The target is mRNA interferase from Paenibacillus.

Target sequence: MLTAQDTQYRRYDIWFAELSNSSNGSVQKGRRPVLIIQNDIGNRYSPTVQVASVTTAKKKGMPTHVNLDATECGLRTDSIAMMEQVSTISKDQLMWRIGSVPEEYVPMLDRAGMIQFGYVNAW

Starting nanobody binder, numbered sequentially along the chain: EVQLVESGGGLVQPGGSLTLSCAASGFTLSAYYLAWYRQAPGKKRELVAFINEDGSTRYMDSVKGRFTISRDNAKNSVYLQMNSLRAEDTAVYYCAAYDETGEDESWGQGTLVTVSS

Folding the sequences together gives this model.
Amino acid sequence: MLTAQDTQYRRYDIWFAELSNSSNGSVQKGRRPVLIIQNDIGNRYSPTVQVASVTTAKKKGMPTHVNLDATECGLRTDSIAMMEQVSTISKDQLMWRIGSVPEEYVPMLDRAGMIQFGYVNAW
Amino acid sequence: EVQLVESGGGLVQPGGSLTLSCAASGFTLSAYYLAWYRQAPGKKRELVAFINEDGSTRYMDSVKGRFTISRDNAKNSVYLQMNSLRAEDTAVYYCAAYDETGEDESWGQGTLVTVSS
Repeated sequence: MLTAQDTQYRRYDIWFAELSNSSNGSVQKGRRPVLIIQNDIGNRYSPTVQVASVTTAKKKGMPTHVNLDATECGLRTDSIAMMEQVSTISKDQLMWRIGSVPEEYVPMLDRAGMIQFGYVNAW
Repeated sequence: EVQLVESGGGLVQPGGSLTLSCAASGFTLSAYYLAWYRQAPGKKRELVAFINEDGSTRYMDSVKGRFTISRDNAKNSVYLQMNSLRAEDTAVYYCAAYDETGEDESWGQGTLVTVSS
């Protein structure tokens, strides 16, 4: 199909991103997957998007980490969404969508985000 | 050992064309995202073109319609066809390969393109 497709950015979609333009020295740099964590009103209307870093590195578990099964999420390799590694980037830095999370992951991601920002006690 | 080797750079007049090639050794490019970057004197390295494993492409705005990235998995190579060259395209061009995870990244040493009348 040849169309001007709606390139809508959706919450909890996984995108390959160019992070070398980030000004935050504490976030991961280079080209890597990110998870969109911004609400969909912001995703529709803002020139920027808030994302969490995604890694394949093995980590000692934190309550802000959510395991992403490769097959279920459309990824090549089992990964971890690190909801504590949040950054704001330009939509121009999002290259293409590589996957998305099934609805079963939403409660876990929601809880990890709430823990990160202090809305929920992790105990 | 993993290597990417660029070739095809040189001196060309404005409006001319060049084809850059990049061949991989030590690994197979078929599952990788491939890119060309460039760095002009005194400037930061910038993305020129990207091609993913299924052939979908992205280009920086200033090169759209003039440059074409392509891949040939059988020859383990990526190419950049540059047409209608301008003085602003003068730069060292770098070939890069990334896996989807961002953990496996390789770069070539670069090939110089000079566009001068």

All structures and binding outcomes here are computed predictions, with no experiment behind them.

## Variant 1: two tyrosines and a glutamate

Should Y33V/Y98E/E103Y be considered a downgrade from the starting design, our first parent?

Result: Yes, a large predicted downgrade. In the parent, binder Tyr33 lies against target Phe16 and Trp96, hydrogen bonding to the latter. Binder Tyr98 rests on target Phe16 and Arg31, and binder Glu103 forms a salt bridge with target Arg32. The variant cannot be placed reliably. Stripping two rings from around target Phe16 is a plausible cause, though no swap is isolated.

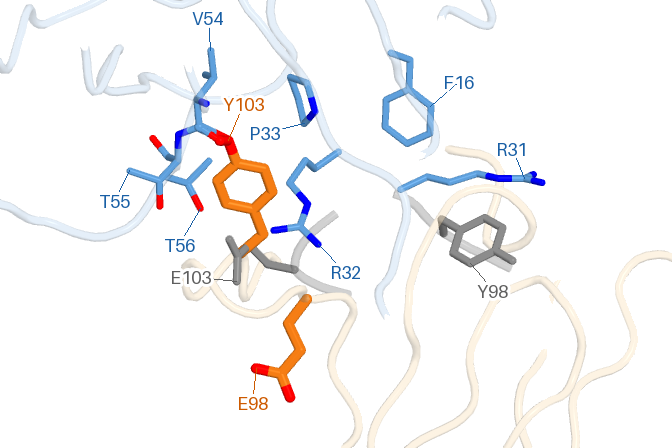
E103Y and Y98E near target Phe16, Arg31 and Arg32, with old side chains gray, new ones orange and target residues blue. The close-ups each come from a single predicted structure, whose polar contacts are dashed; some don't hold up in repeat predictions, and the text doesn't count them.

## Variant 2: nonpolar swaps and a charge reversal

Is F50L/Y98F/E103R likely to hurt the interaction?

Result: No, predicted binding stays about the same, and the parent is kept. Binder Leu50 covers target Met95 and Trp96 as Phe50 did, and binder Phe98 keeps the tyrosine's partners. Binder Arg103 gives up the salt bridge and only grazes target Thr56, while binder Leu47 loses contact with target Met95. That salt bridge appears dispensable, unless another swap compensates.

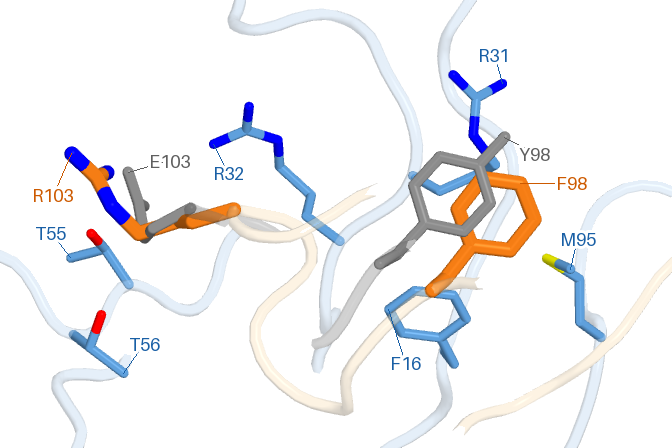
Y98F and E103R near target Phe16, Arg31, Arg32 and Thr56.

## Variant 3: a shorter acid

In what direction, if any, would E53D move binding?

Result: Predicted binding stays about where it was, so the swap is not adopted. Binder Asp53, in CDR2, pairs with target Arg76 just as Glu53 did. Either length of acid seems able to reach this flexible, positive side chain.

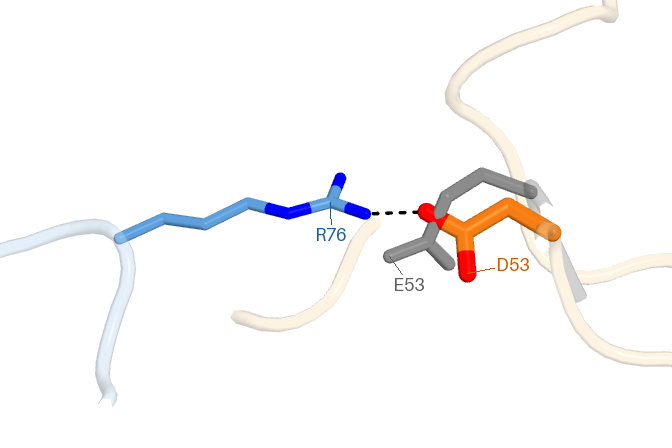
E53D beside target Arg76.

## Variant 4: arginine to asparagine

Judge the R58N variant: does binding drop?

Result: Yes, it is predicted to drop. Binder Arg58, in CDR2, hydrogen bonds to the backbone of target Leu94, and with asparagine the model finds no dependable binding arrangement. Asparagine can also donate hydrogen bonds, so this lone swap suggests that arginine's reach or charge matters.

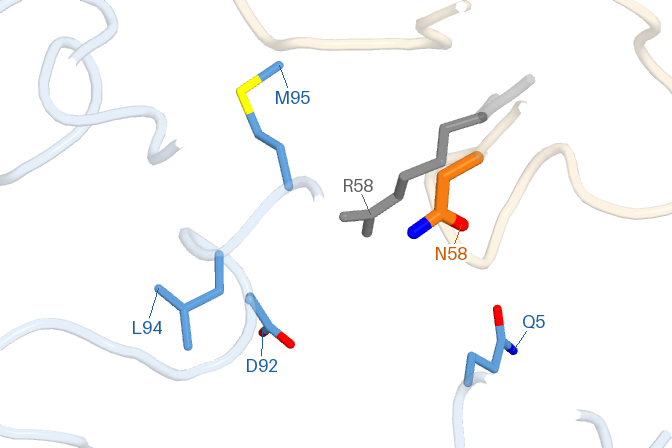
R58N near target Asp92, Leu94 and Met95.

## Variant 5: rings for rings, acid for acid

Would you expect Y33F/Y98W/E100D to loosen the binder's hold?

Result: Yes, the predicted hold loosens greatly. In the parent, binder Glu100 hydrogen bonds to the backbone of target Arg76 and lies against that residue and Ile98. The variant's placement is uncertain. Aspartate may fall short of that backbone, or tryptophan may be too bulky at binder position 98, but the three swaps cannot be separated.

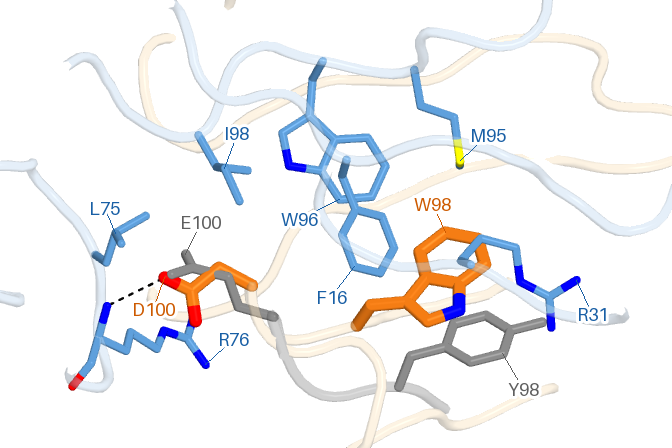
E100D and Y98W near target Phe16, Arg31, Arg76 and Ile98.

## Variant 6: two tryptophans and an acid

Is R58W/Y98E/E103W a step down from the parent?

Result: Yes, a long step down in predicted binding. No trustworthy complex emerges. The binder gives up Arg58's backbone hydrogen bond, Tyr98's ring and Glu103's salt bridge together. An acid at binder position 98 might seem suited to target Arg31, but it offers no broad face to target Phe16.

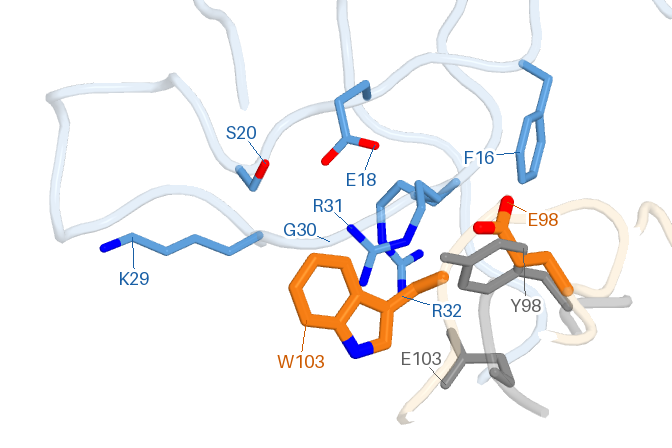
E103W and Y98E, laid onto the parent's pose, near target Phe16, Arg31 and Arg32.

## Variant 7: another acid in CDR3

Would T101D harm the interaction with the target?

Result: No, the predicted interaction is essentially unchanged, and the parent stays. Binder Asp101 sits against target Thr56 as Thr101 did. Nearby, binder Glu103 loses its salt bridge to target Arg32, a second hint that this pairing is not essential.

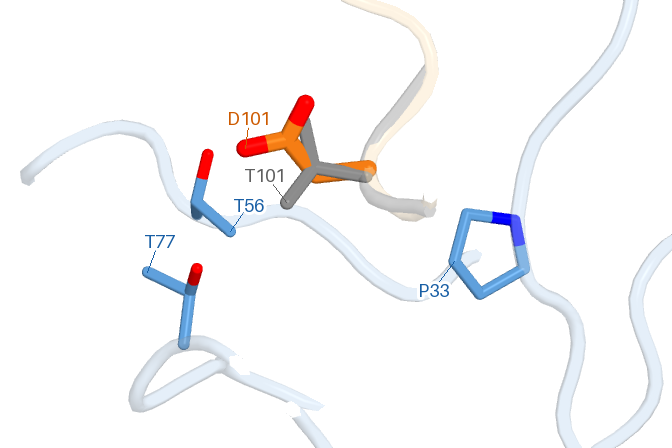
T101D near target Pro33, Thr56 and Thr77.

## Variant 8: hydrophobic swaps in CDR1 and CDR3

Which way, if at all, would A31W/Y33V/E105L move binding?

Result: Sharply downward, by prediction. In the parent, binder Ala31 makes a backbone hydrogen bond to target Arg76, and binder Glu105 pairs with target Arg31. Leucine cannot replace that charge, valine removes the ring at binder position 33, and tryptophan adds considerable bulk. With no reliable structure for the variant, any of these could be responsible.

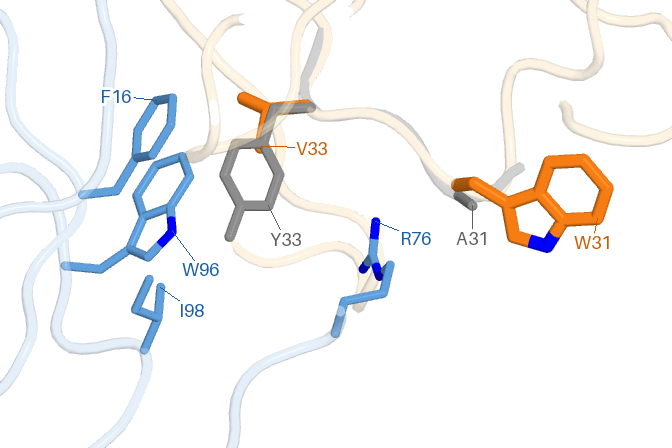
Y33V and A31W, laid onto the parent's pose, near target Phe16, Arg76, Trp96 and Ile98.

## Variant 9: a polar swap in each loop

Consider Y33N/N52E/T101R: does binding fall?

Result: Yes, predicted binding falls steeply. Binder Tyr33 and Asn52 both touch target Trp96 in the parent, and the variant has no well-defined position. Removing a ring and adding a charge probably suits this nonpolar patch poorly, although the binder's new Arg101 could also crowd target Thr56.

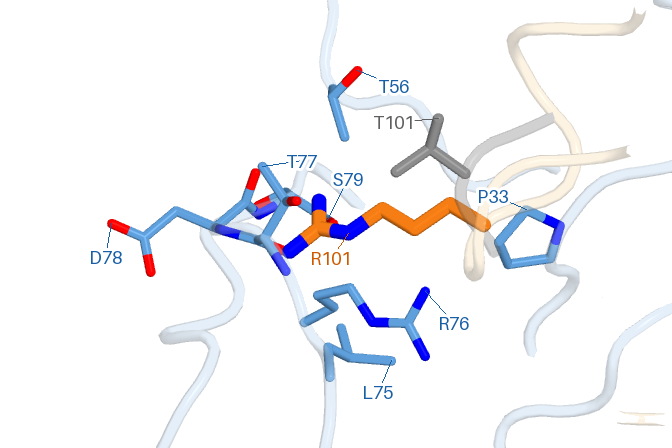
T101R, laid onto the parent's pose, near target Pro33, Thr56 and Arg76.

## Variant 10: the far end of CDR3

Would G102F/E103H/E105Q weaken the binder's grip?

Result: Yes, the modelled grip is far weaker. Binder Gly102 only brushes target Phe16, Arg31 and Arg32, so phenylalanine might fill space there, but it might equally clash or distort the loop. The other swaps remove the acids paired with both target arginines. The variant is placed too uncertainly to tell these effects apart.

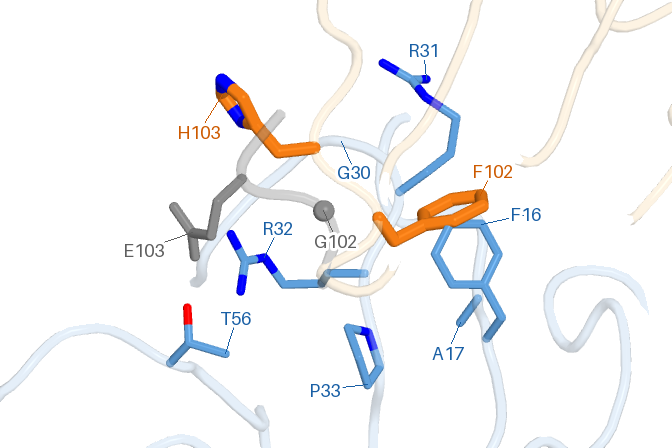
G102F and E103H, laid onto the parent's pose, near target Phe16, Arg31 and Arg32.

## Variant 11: leucine, isoleucine and phenylalanine

Should we count Y33L/R58I/Y98F as a downgrade?

Result: Yes, a severe one in the prediction. No convincing fit is found. Binder Phe98 was tolerated in variant 2, so suspicion falls on the other swaps: leucine lacks a flat ring for target Phe16, and isoleucine's side chain cannot hydrogen bond to the backbone of target Leu94.

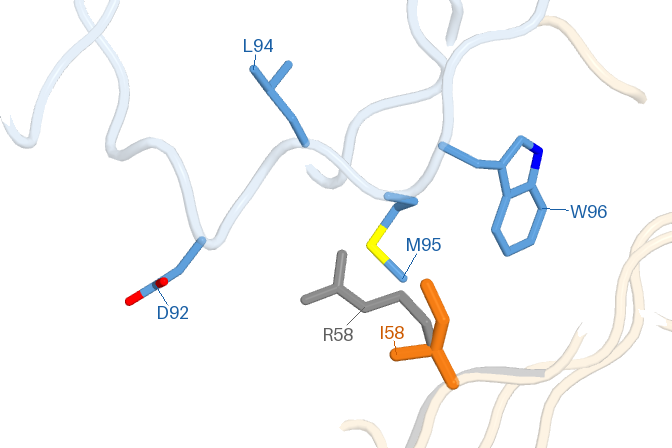
R58I, laid onto the parent's pose, near target Asp92, Leu94, Met95 and Trp96.

## Variant 12: positions 58, 98 and 105

Is R58L/Y98Q/E105D likely to damage the interaction?

Result: Yes, the predicted damage is large. Binder Asp105 retains a negative charge for target Arg31, but the hydrogen-bonding group of binder Arg58 and the ring of Tyr98 are gone. Those losses are the likelier causes, though the model gives no firm contacts to check.

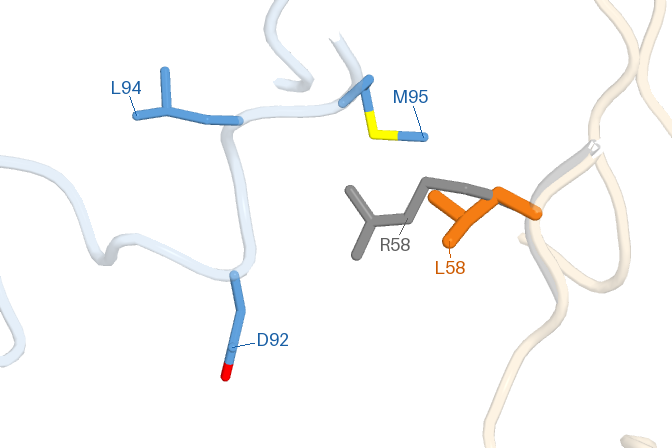
R58L, laid onto the parent's pose, near target Asp92, Leu94 and Met95.

## Variant 13: trimming CDR1 and CDR2

In what direction, if any, would Y33F/E53D/S56G shift binding?

Result: Upward in the prediction, and this variant becomes the parent. Binder Phe33 gives up tyrosine's hydrogen bond to target Trp96 and now nestles against target Phe16 and Ile98, fitting company for a nonpolar ring. Binder Asp53 keeps the salt bridge to target Arg76. Binder Gly56 lightly touches target Trp96, where serine had no steady contact.

E53D alone was neutral, which points toward the other swaps or the combination. Y33F also appeared in variant 5, so that loss probably involved its companions.

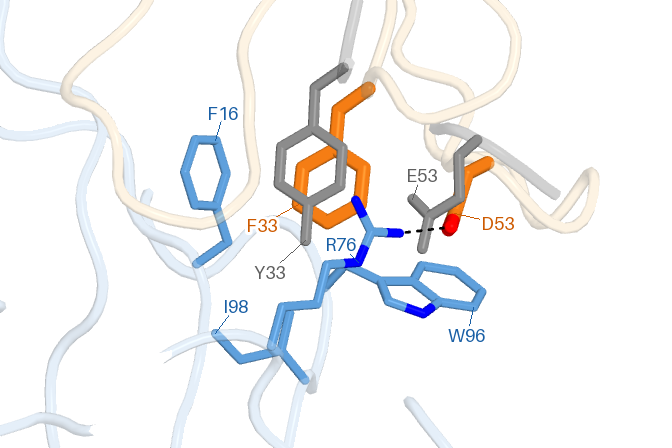
Y33F and E53D near target Phe16, Arg76, Trp96 and Ile98.

## Variant 14: positions 57, 58 and 105

Judge T57I/R58M/E105Q: does binding decline?

Result: Yes, predicted binding declines greatly. In the new parent, binder Arg58 hydrogen bonds to the backbone of target Lys91 and Leu94 and leans on Met95, while binder Thr57 hardly meets target Trp96. Methionine is long but cannot donate those bonds, and binder Gln105 has no charge to pair with target Arg31. Either loss could explain why the variant finds no settled position.

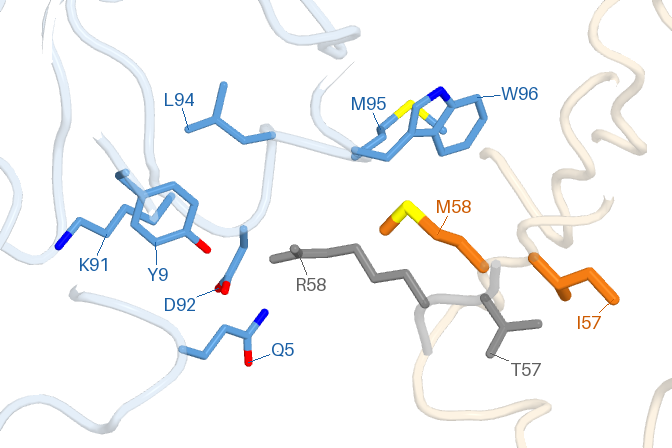
R58M and T57I near target Lys91, Leu94, Met95 and Trp96.

## Variant 15: smaller polar side chains

Would you expect N52T/T101S/E103D to loosen the hold?

Result: No, the predicted hold tightens, and all three swaps carry forward. Binder Thr52 rests on target Trp96 as Asn52 did. Binder Ser101 trades threonine's packing against target Thr56 for glancing contact with Arg32, Pro33 and Thr56. Binder Asp103 only skims target Thr56, to which Glu103 hydrogen bonded in the parent. These contacts do not explain the gain.

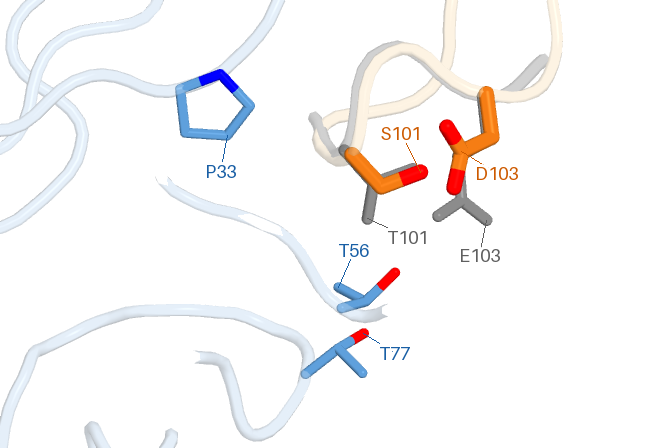
T101S and E103D near target Pro33, Thr56 and Thr77.

## Variant 16: one hydroxyl

Is Y98F on its own a downgrade from this parent?

Result: No, it is a predicted upgrade and becomes the parent. Binder Phe98 lies against target Phe16 and Arg31, just as tyrosine did. Only the hydroxyl is removed, so perhaps a polar group was being partly buried without a good partner. The same swap came with no net gain in variant 2, where its companions or the different parent may have masked it.

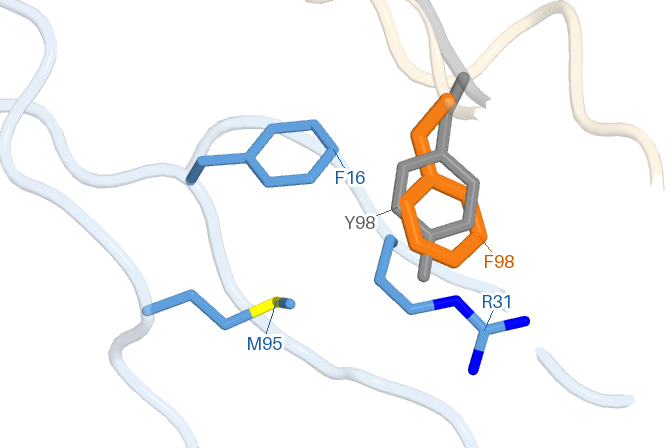
Y98F near target Phe16, Arg31 and Met95.

## Variant 17: methionine and two charges

Is A31M/F98E/E105K likely to hurt the interaction?

Result: Yes, it is predicted to hurt badly, and the parent stands. The variant has no credible placement. Binder Glu98 removes the ring from target Phe16, and binder Lys105 puts a positive charge where an acid paired with target Arg31. Methionine could in principle keep binder Ala31's backbone bond, but its effect is not isolated.

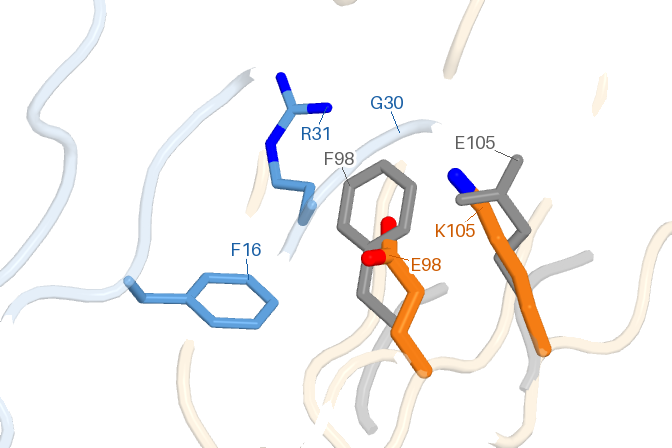
F98E and E105K near target Phe16, Gly30 and Arg31.

## What the target wants

The best design is variant 16, carrying Y33F/N52T/E53D/S56G/Y98F/T101S/E103D. Its predicted binding is far better than that of the starting design, and its interface is modelled with confidence.

Final sequence: EVQLVESGGGLVQPGGSLTLSCAASGFTLSAYFLAWYRQAPGKKRELVAFITDDGGTRYMDSVKGRFTISRDNAKNSVYLQMNSLRAEDTAVYYCAAFDESGDDESWGQGTLVTVSS

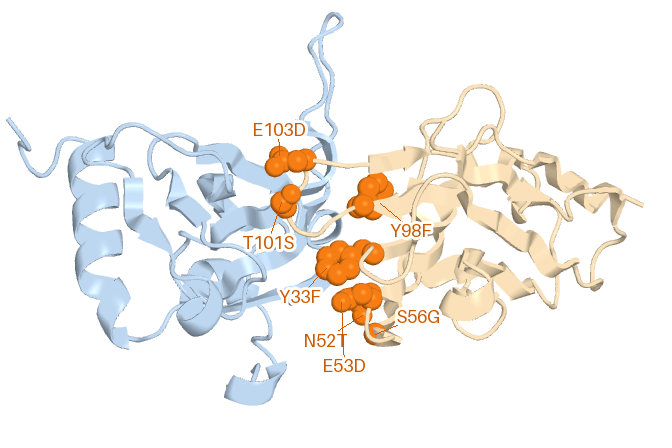
The whole final complex, with the target pale blue, the binder pale orange and side chains that differ from the start as orange spheres.

The predictions favor aromatic rings around target Phe16, supplied by binder Phe33, Phe50 and Phe98. Only at position 98 is phenylalanine's advantage over tyrosine isolated, and leucine appears tolerable at 50. Binder Leu47 and Thr52 extend the packing over target Met95 and Trp96.

They also favor arginine at binder position 58, which in the final model hydrogen bonds to the backbone of target Asp92, Leu94 and Met95. Acids suit the target's arginines: binder Asp53 and Glu100 meet Arg76, and binder Glu105 meets Arg31. Small polar residues serve at binder positions 101 and 103, where Ser101 ends up making a backbone hydrogen bond and Asp103 a salt bridge to target Arg32, though both positions accept some change.

The predictions argue against replacing binder Arg58 or putting nonaromatic residues at 33 or 98, since every such variant fares worse. Keeping binder Glu100 and Glu105 also looks prudent. Of these cautions, only the one about Arg58 rests on a single swap, and the others are inferred from swaps made together.